The target is large ribosomal subunit protein bL21 from Eubacteriales.

Target sequence: MYAVLKTGGKQYRVQEGDVIYVEKLDAEVDSTVELEEVLAVGTDAGIKVGAPVVAGAKVVAKVAAQGKAKKVIVFKYKAKKDYRRKNGHRQPYTKLVIEKIEA

Starting minibinder sequence: SGAEALRRRFNRRYIRMMMRELDRFLRENPSAKKRAQARKDFKDFVRAHRGGGDAEDVYRIALWHLEYLQ

Structure prediction before any mutation:
């Protein structure tokens, strides 16, 4: 059984036990979150496809970490002093461990 | 309306793309059971397109579903 969830404008296909990295969620590490924007739930026997969401479906996940990804910086010879203050910004993310798909 | 007609034409393009992937799966998958299941499931993907689901999302999910059935 798998689910397709949407969070932070991005879609993730998940199964129980999967680890995913999503756009930052405001949740404490080791807490549990419930992701209710489920676009589909699939099994060998069939699929539920949302229009746009599958009613009553949710994905239960544990917050394993909060972190920041490295940003690739393109070097430009036009760099000025003000540009230095913004170098090295990293995109926040939340690491989730998928515990349960409720469908 | 012209905007609605363009949206319907856009959605039909995604349906055709999705059905081409189904056709490939049906030619290549040796399991009659999995082929029958894929045919059945793709009716639900077509309904999602017509029911107002985002065309790109439905297409991506359909591809992931075929990978899952393999």
């Amino acid at each position: 059984m798998y689910a397709v969830l949407k969070t932070g404008g991005k879609q993730y296909r998940v199964q129980e036990g999967d680890v995913i990295y999503v756009e930052k969620l405001d949740a404490e590490v080791d807490s549990t979150v419930e992701l209710e924007e489920v676009l589909a739930v699939g099994t060998d026997a069939g699929i539920k496809v949302g229009a746009p969401v599958v009613a009553g479906a949710k994905v239960v996940a544990k917050v394993a970490a909060q972190g920041k990804a490295k940003k690739v910086i393109v070097f430009k010879y036009k760099a000025k002093k003000d540009y230095r203050r913004k170098n090295g910004h990293r995109q926040p993310y939340t690491k989730l461990v998928i515990e349960k798909i409720e469908a | 309306s012209g905007a609605e007609a363009l949206r319907r034409r856009f959605n039909r393009r995604y349906i055709r793309m999705m059905m081409r992937e189904l056709d490939r799966f049906l030619r290549e998958n040796p399991s009659a059971k999995k082929r029958a299941q894929a045919r059945k499931d793709f009716k639900d993907f077509v309904r999602a397109h017509r029911g107002g689901g985002d065309a790109e999302d439905v297409y991506r999910i359909a591809l992931w579903h075929l990978e899952y059935l393999q």

All structures and effects on binding are computed rather than measured, reflecting how a structure prediction model judges the interface.

## Mutant 1: L69F

Q: The binder's L69, on helix 3, only grazes target T43 and D44. What does L69F do?

A: It ranks far lower than the start. The model cannot place it confidently, and leucine's faint contacts do not explain so large a loss.

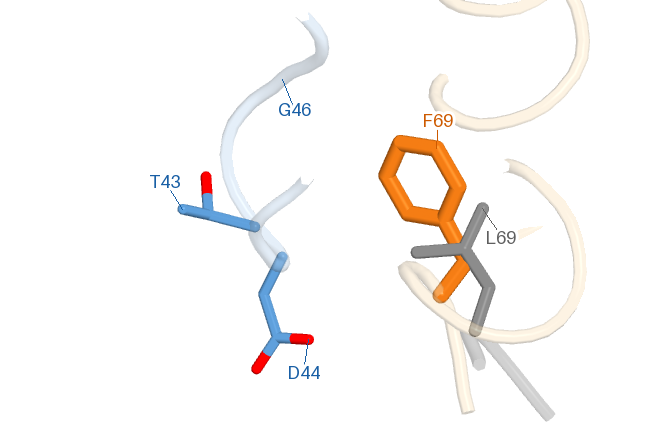
L69F overlaid on the earlier pose near target T43, D44 and G46, with the old side chain gray, the new one orange and target residues blue. These views use one predicted model apiece and draw its polar contacts as dashes; the text goes by what most predictions agree on, which may be fewer bonds.

## Mutant 2: H65V

Q: H65, on helix 3, hydrogen-bonds to target Y2 and rests against Y2 and I47. How does H65V fare?

A: The swap is a large predicted loss, with no reliable pose. Valine is shorter and cannot make that hydrogen bond, which may be why.

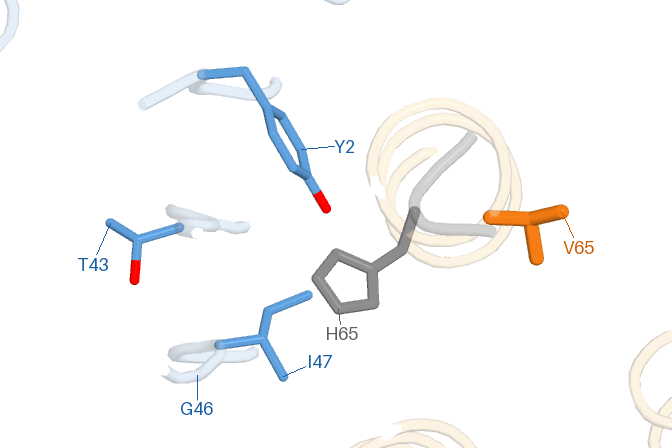
H65V overlaid on the earlier pose beside target Y2 and I47.

## Mutant 3: E67Y

Q: E67, on helix 3, forms a salt bridge with target R13. What follows from E67Y?

A: Predicted affinity is much lower, and the binder's placement is uncertain. Removing the charge that pairs with arginine is a likely cause.

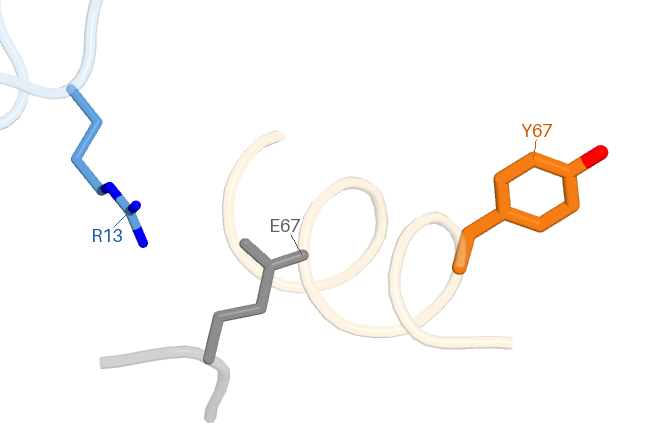
E67Y overlaid on the earlier pose beside target R13.

## Mutant 4: G53A, D57F, R60N, W64L

Q: Binder loop residue G53 has no steady contact. On helix 3, D57 touches target K6, Q11 and L39, R60 hydrogen-bonds to Q11, and W64 covers V4, Q11 and R13. What do G53A, D57F, R60N and W64L do together?

A: They rank far worse, and no dependable pose emerges. Much of the surface facing target Q11 changes at once, so no single swap can be blamed.

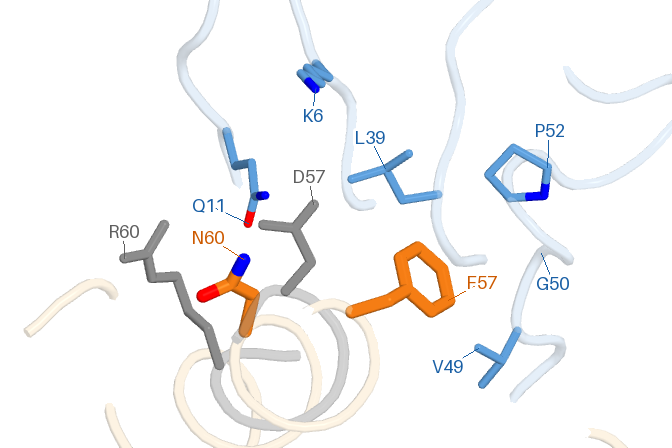
D57F and R60N with target residues including K6, Q11 and L39.

## Mutant 5: W64E

Q: W64 lies against target V4, Q11 and R13, with a backbone hydrogen bond to R13. How does W64E compare?

A: It is predicted to be tolerated, ranking about level with the start, which remains the running best. E64 contacts target R13 and forms a salt bridge with it, while binder E67 loses its own bridge and D57 stops packing against target Q11. The new charge pair may offset these losses.

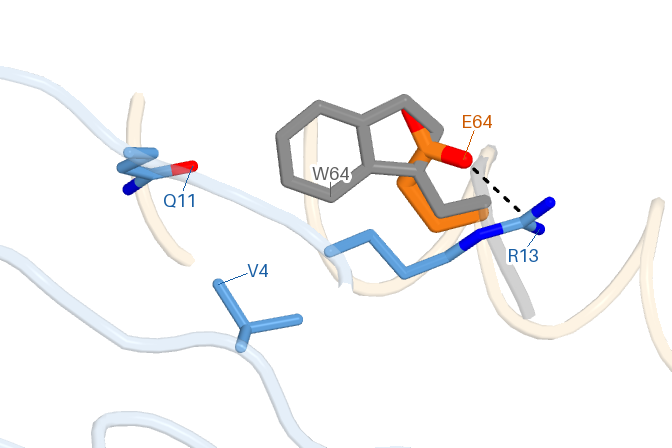
W64E with target V4, Q11 and R13.

## Mutant 6: Y68H

Q: Y68, on helix 3, hydrogen-bonds to the backbone of target M1 and sits against Y2, T43 and D44. What does Y68H do?

A: It ranks much lower and cannot be placed reliably. The smaller ring probably cannot span the same contacts.

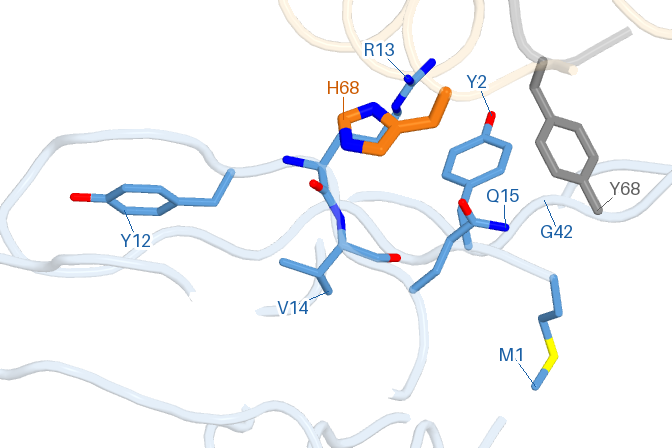
Y68H overlaid on the earlier pose near target M1, Y2 and R13.

## Mutant 7: D44F, D57T, I61L, W64R

Q: The binder's D44, on helix 2, brushes target I47 and V49. On helix 3, I61 meets target V4, L39 and A40, while D57 pairs with target K6 and W64 leans on target R13. How do D44F, D57T, I61L and W64R fare?

A: The set is predicted to be severely damaging, leaving no trustworthy pose. An arginine near target R13 could be repelled, but that swap is not tested alone.

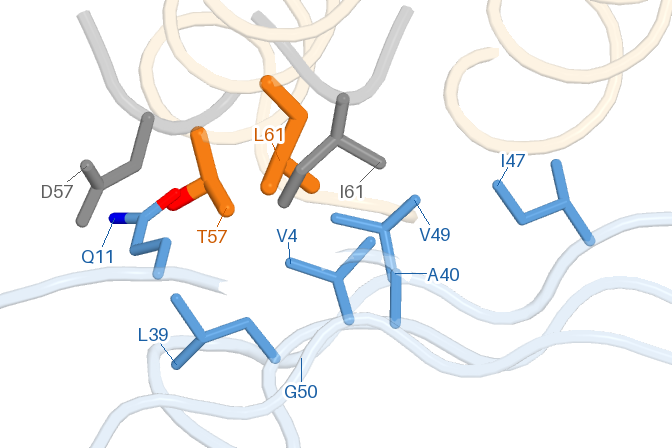
I61L and D57T with target residues including V4, Q11, L39 and A40.

## Mutant 8: Y68Q

Q: Y68 links the target's M1 backbone with its Y2, T43 and D44. What happens with Y68Q?

A: Predicted affinity is far lower, and the pose is unresolved. Glutamine and histidine can both hydrogen-bond, so tyrosine's size and reach seem to matter.

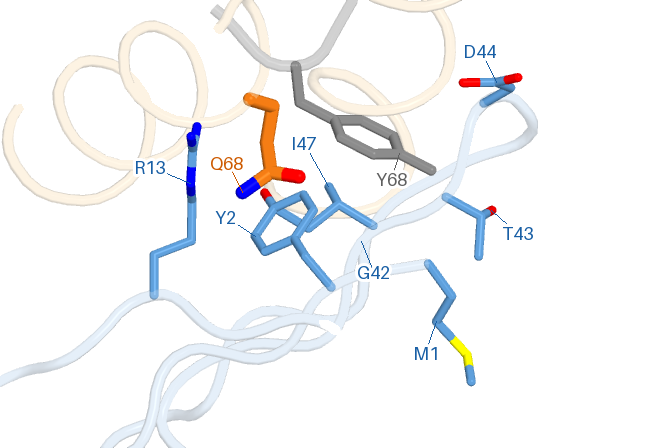
Y68Q overlaid on the earlier pose near target M1, Y2, T43 and D44.

## Mutant 9: K40W, D57L, H65K, E67D

Q: K40, on helix 2, skims target A45. Binder D57, H65 and E67 make polar contacts with target K6, Y2 and R13, respectively. What do K40W, D57L, H65K and E67D do?

A: Together they rank far worse, without a convincing pose. Disrupted polar pairs may contribute, though this mutant cannot separate their effects.

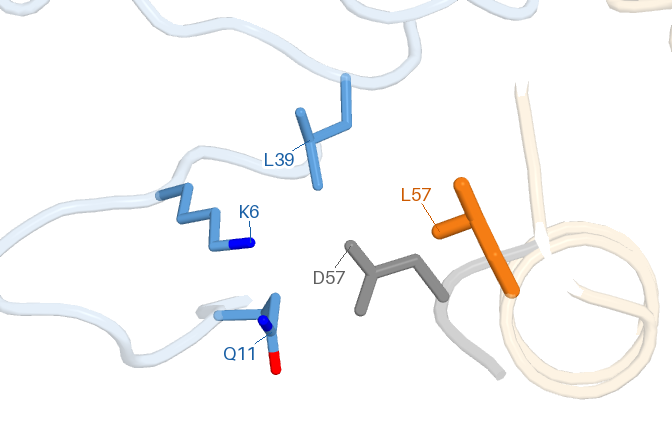
D57L overlaid on the earlier pose beside target K6, Q11 and L39.

## Mutant 10: E67D

Q: E67 pairs its charge with target R13. How does E67D fare alone?

A: It is a large predicted loss, and the model settles on no clear placement. Aspartate keeps the charge but is one carbon shorter, suggesting that reach matters too.

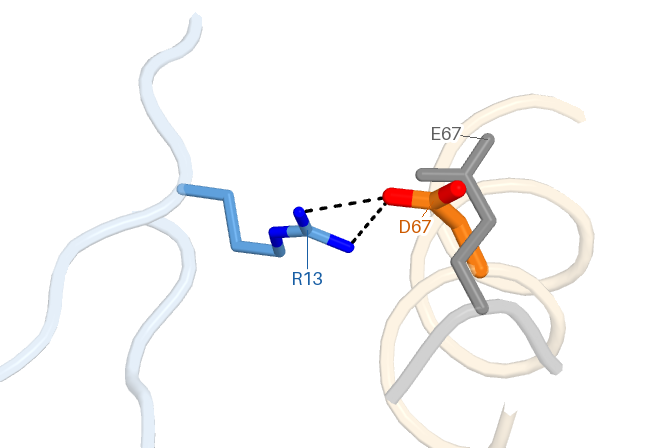
E67D with target R13.

## Mutant 11: E67W

Q: What happens when E67W replaces the same partner of target R13 with tryptophan?

A: The mutant ranks far lower, with an uncertain pose. As with tyrosine, aromatic bulk appears to be no substitute for a well-placed acid.

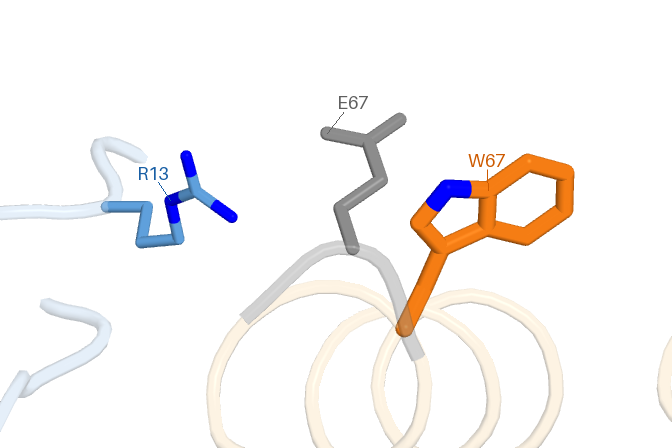
E67W overlaid on the earlier pose beside target R13.

## Mutant 12: H65Y

Q: H65 sits against target I47 and hydrogen-bonds to target Y2. What does H65Y do?

A: It is predicted to be highly damaging and yields no reliable complex. Taken with H65V, this suggests the site suits histidine's particular size and bonding geometry.

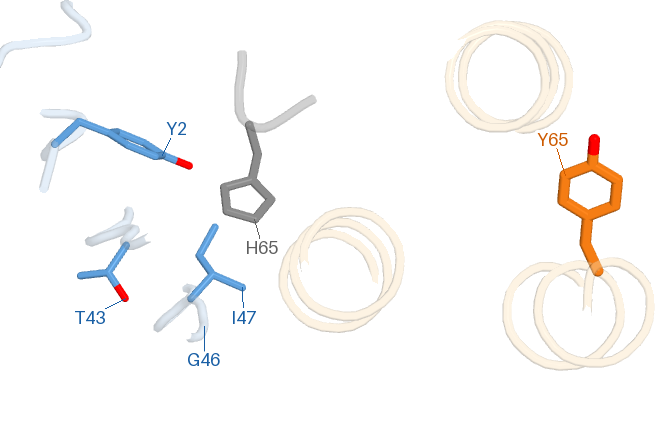
H65Y overlaid on the earlier pose beside target Y2 and I47.

## Mutant 13: D44I

Q: The binder's D44 makes only glancing contact with target I47 and V49. How does D44I compare?

A: It ranks higher and becomes the running best. I44 packs against both residues, and binder L69 gains contact with the target's D44. A branched hydrocarbon probably suits this nonpolar patch better than a charge does.

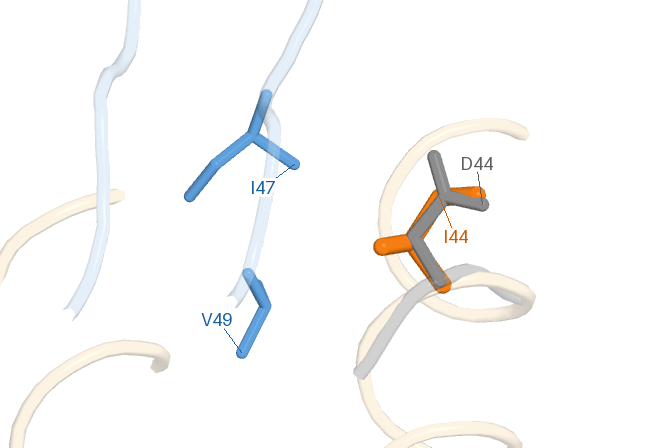
D44I with target I47 and V49.

## Mutant 14: D57T

Q: In the running best, D57 forms a salt bridge with target K6, hydrogen-bonds to Q11 and rests on L39. What does adding D57T do?

A: It brings a large predicted gain and is carried forward. T57 hardly reaches target Q11 and L39, so contacts do not explain the result. One possibility is that holding a charge beside L39 costs more than its polar bonds repay. Mutant 7 also contains this swap, showing that a group's outcome need not apply to each member.

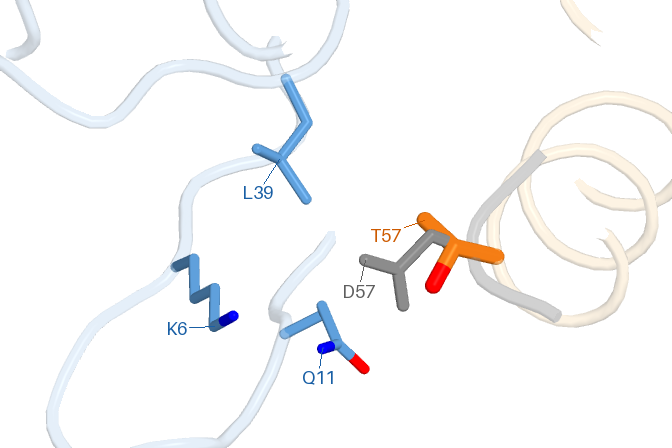
D57T with target K6, Q11 and L39.

## Mutant 15: G53V

Q: G53, in a binder loop, has no lasting target contact. What follows from G53V?

A: The ranking is about the same, so the running best stays. V53 just brushes target G50 and A51, apparently too lightly to matter.

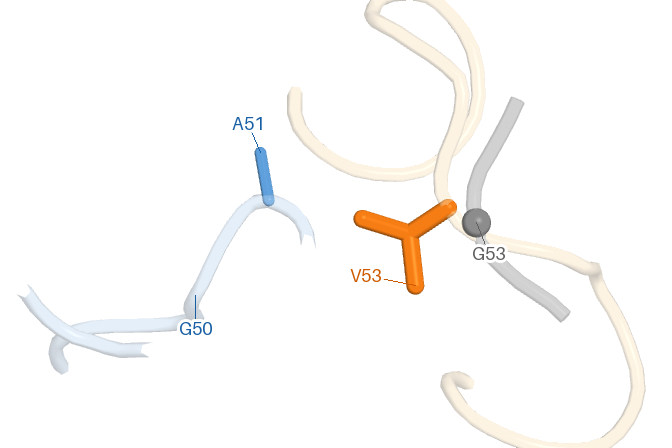
G53V with target G50 and A51.

## Mutant 16: I44V

Q: In the running best, I44 now packs against only target I47. How does I44V fare?

A: Predicted affinity is essentially unchanged, and the running best keeps I44. V44 contacts target I47 and V49, suggesting that either branched side chain serves.

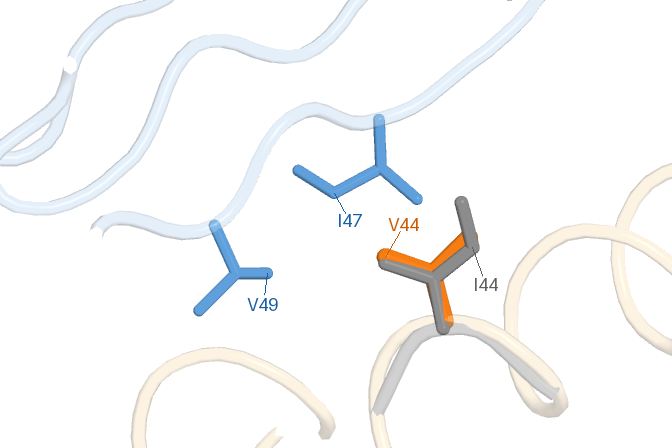
I44V with target I47 and V49.

## Mutant 17: F10R, I44V, H49M, G53V

Q: Binder F10 on helix 1, H49 on helix 2 and loop residue G53 lack steady target contacts, while I44 touches target I47. What do F10R, I44V, H49M and G53V do together?

A: They rank better, and all are kept. V44 holds the contact with target I47, and V53 settles against target A51. R10 and M49 make no steady contact, while binder D41 and H65 lose their packing with target G46 and I47, respectively. I44V and G53V are each neutral alone, so the gain may come from the other swaps or the combination; the contacts do not settle it.

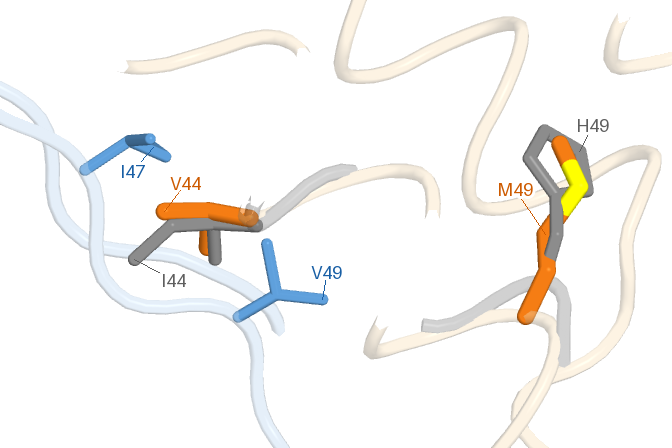
I44V and H49M with target I47 and V49.

## What the predictions favor

Mutant 17 is the best overall and ranks far higher than the start, from which it differs by F10R, D44V, H49M, G53V and D57T.

Its sequence: SGAEALRRRRNRRYIRMMMRELDRFLRENPSAKKRAQARKDFKVFVRAMRGGVDAETVYRIALWHLEYLQ

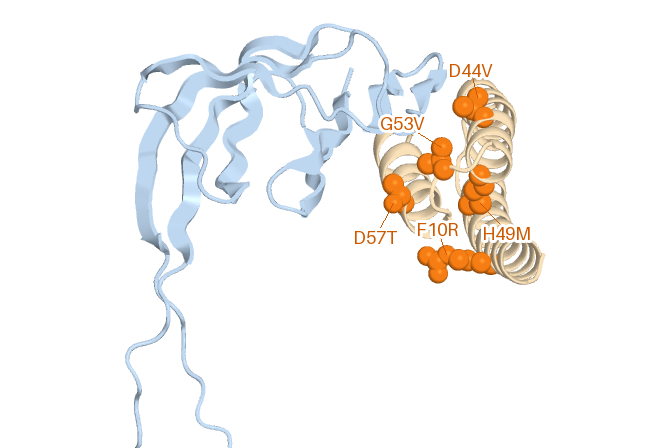
The whole final complex, with the target pale blue, the binder pale orange and side chains that differ from the start as orange spheres.

Helix 3 carries much of the modelled interface. The predictions favor histidine at binder position 65 for target Y2, tyrosine at 68 for target M1 and Y2, and glutamate at 67 for target R13. Position 64 accepts tryptophan or glutamate, and 57 strongly favors threonine over aspartate. Binder R60 bonds to target Q11, and binder I61 covers target V4, L39 and A40, though neither is varied alone.

On helix 2, the predictions favor isoleucine or valine at 44, joining F45 and A48 over the target's nonpolar I47 and V49. They argue against aspartate at 44 or 57, valine or tyrosine at 65, a shorter acid or an aromatic at 67, smaller polar residues at 68, and phenylalanine at 69.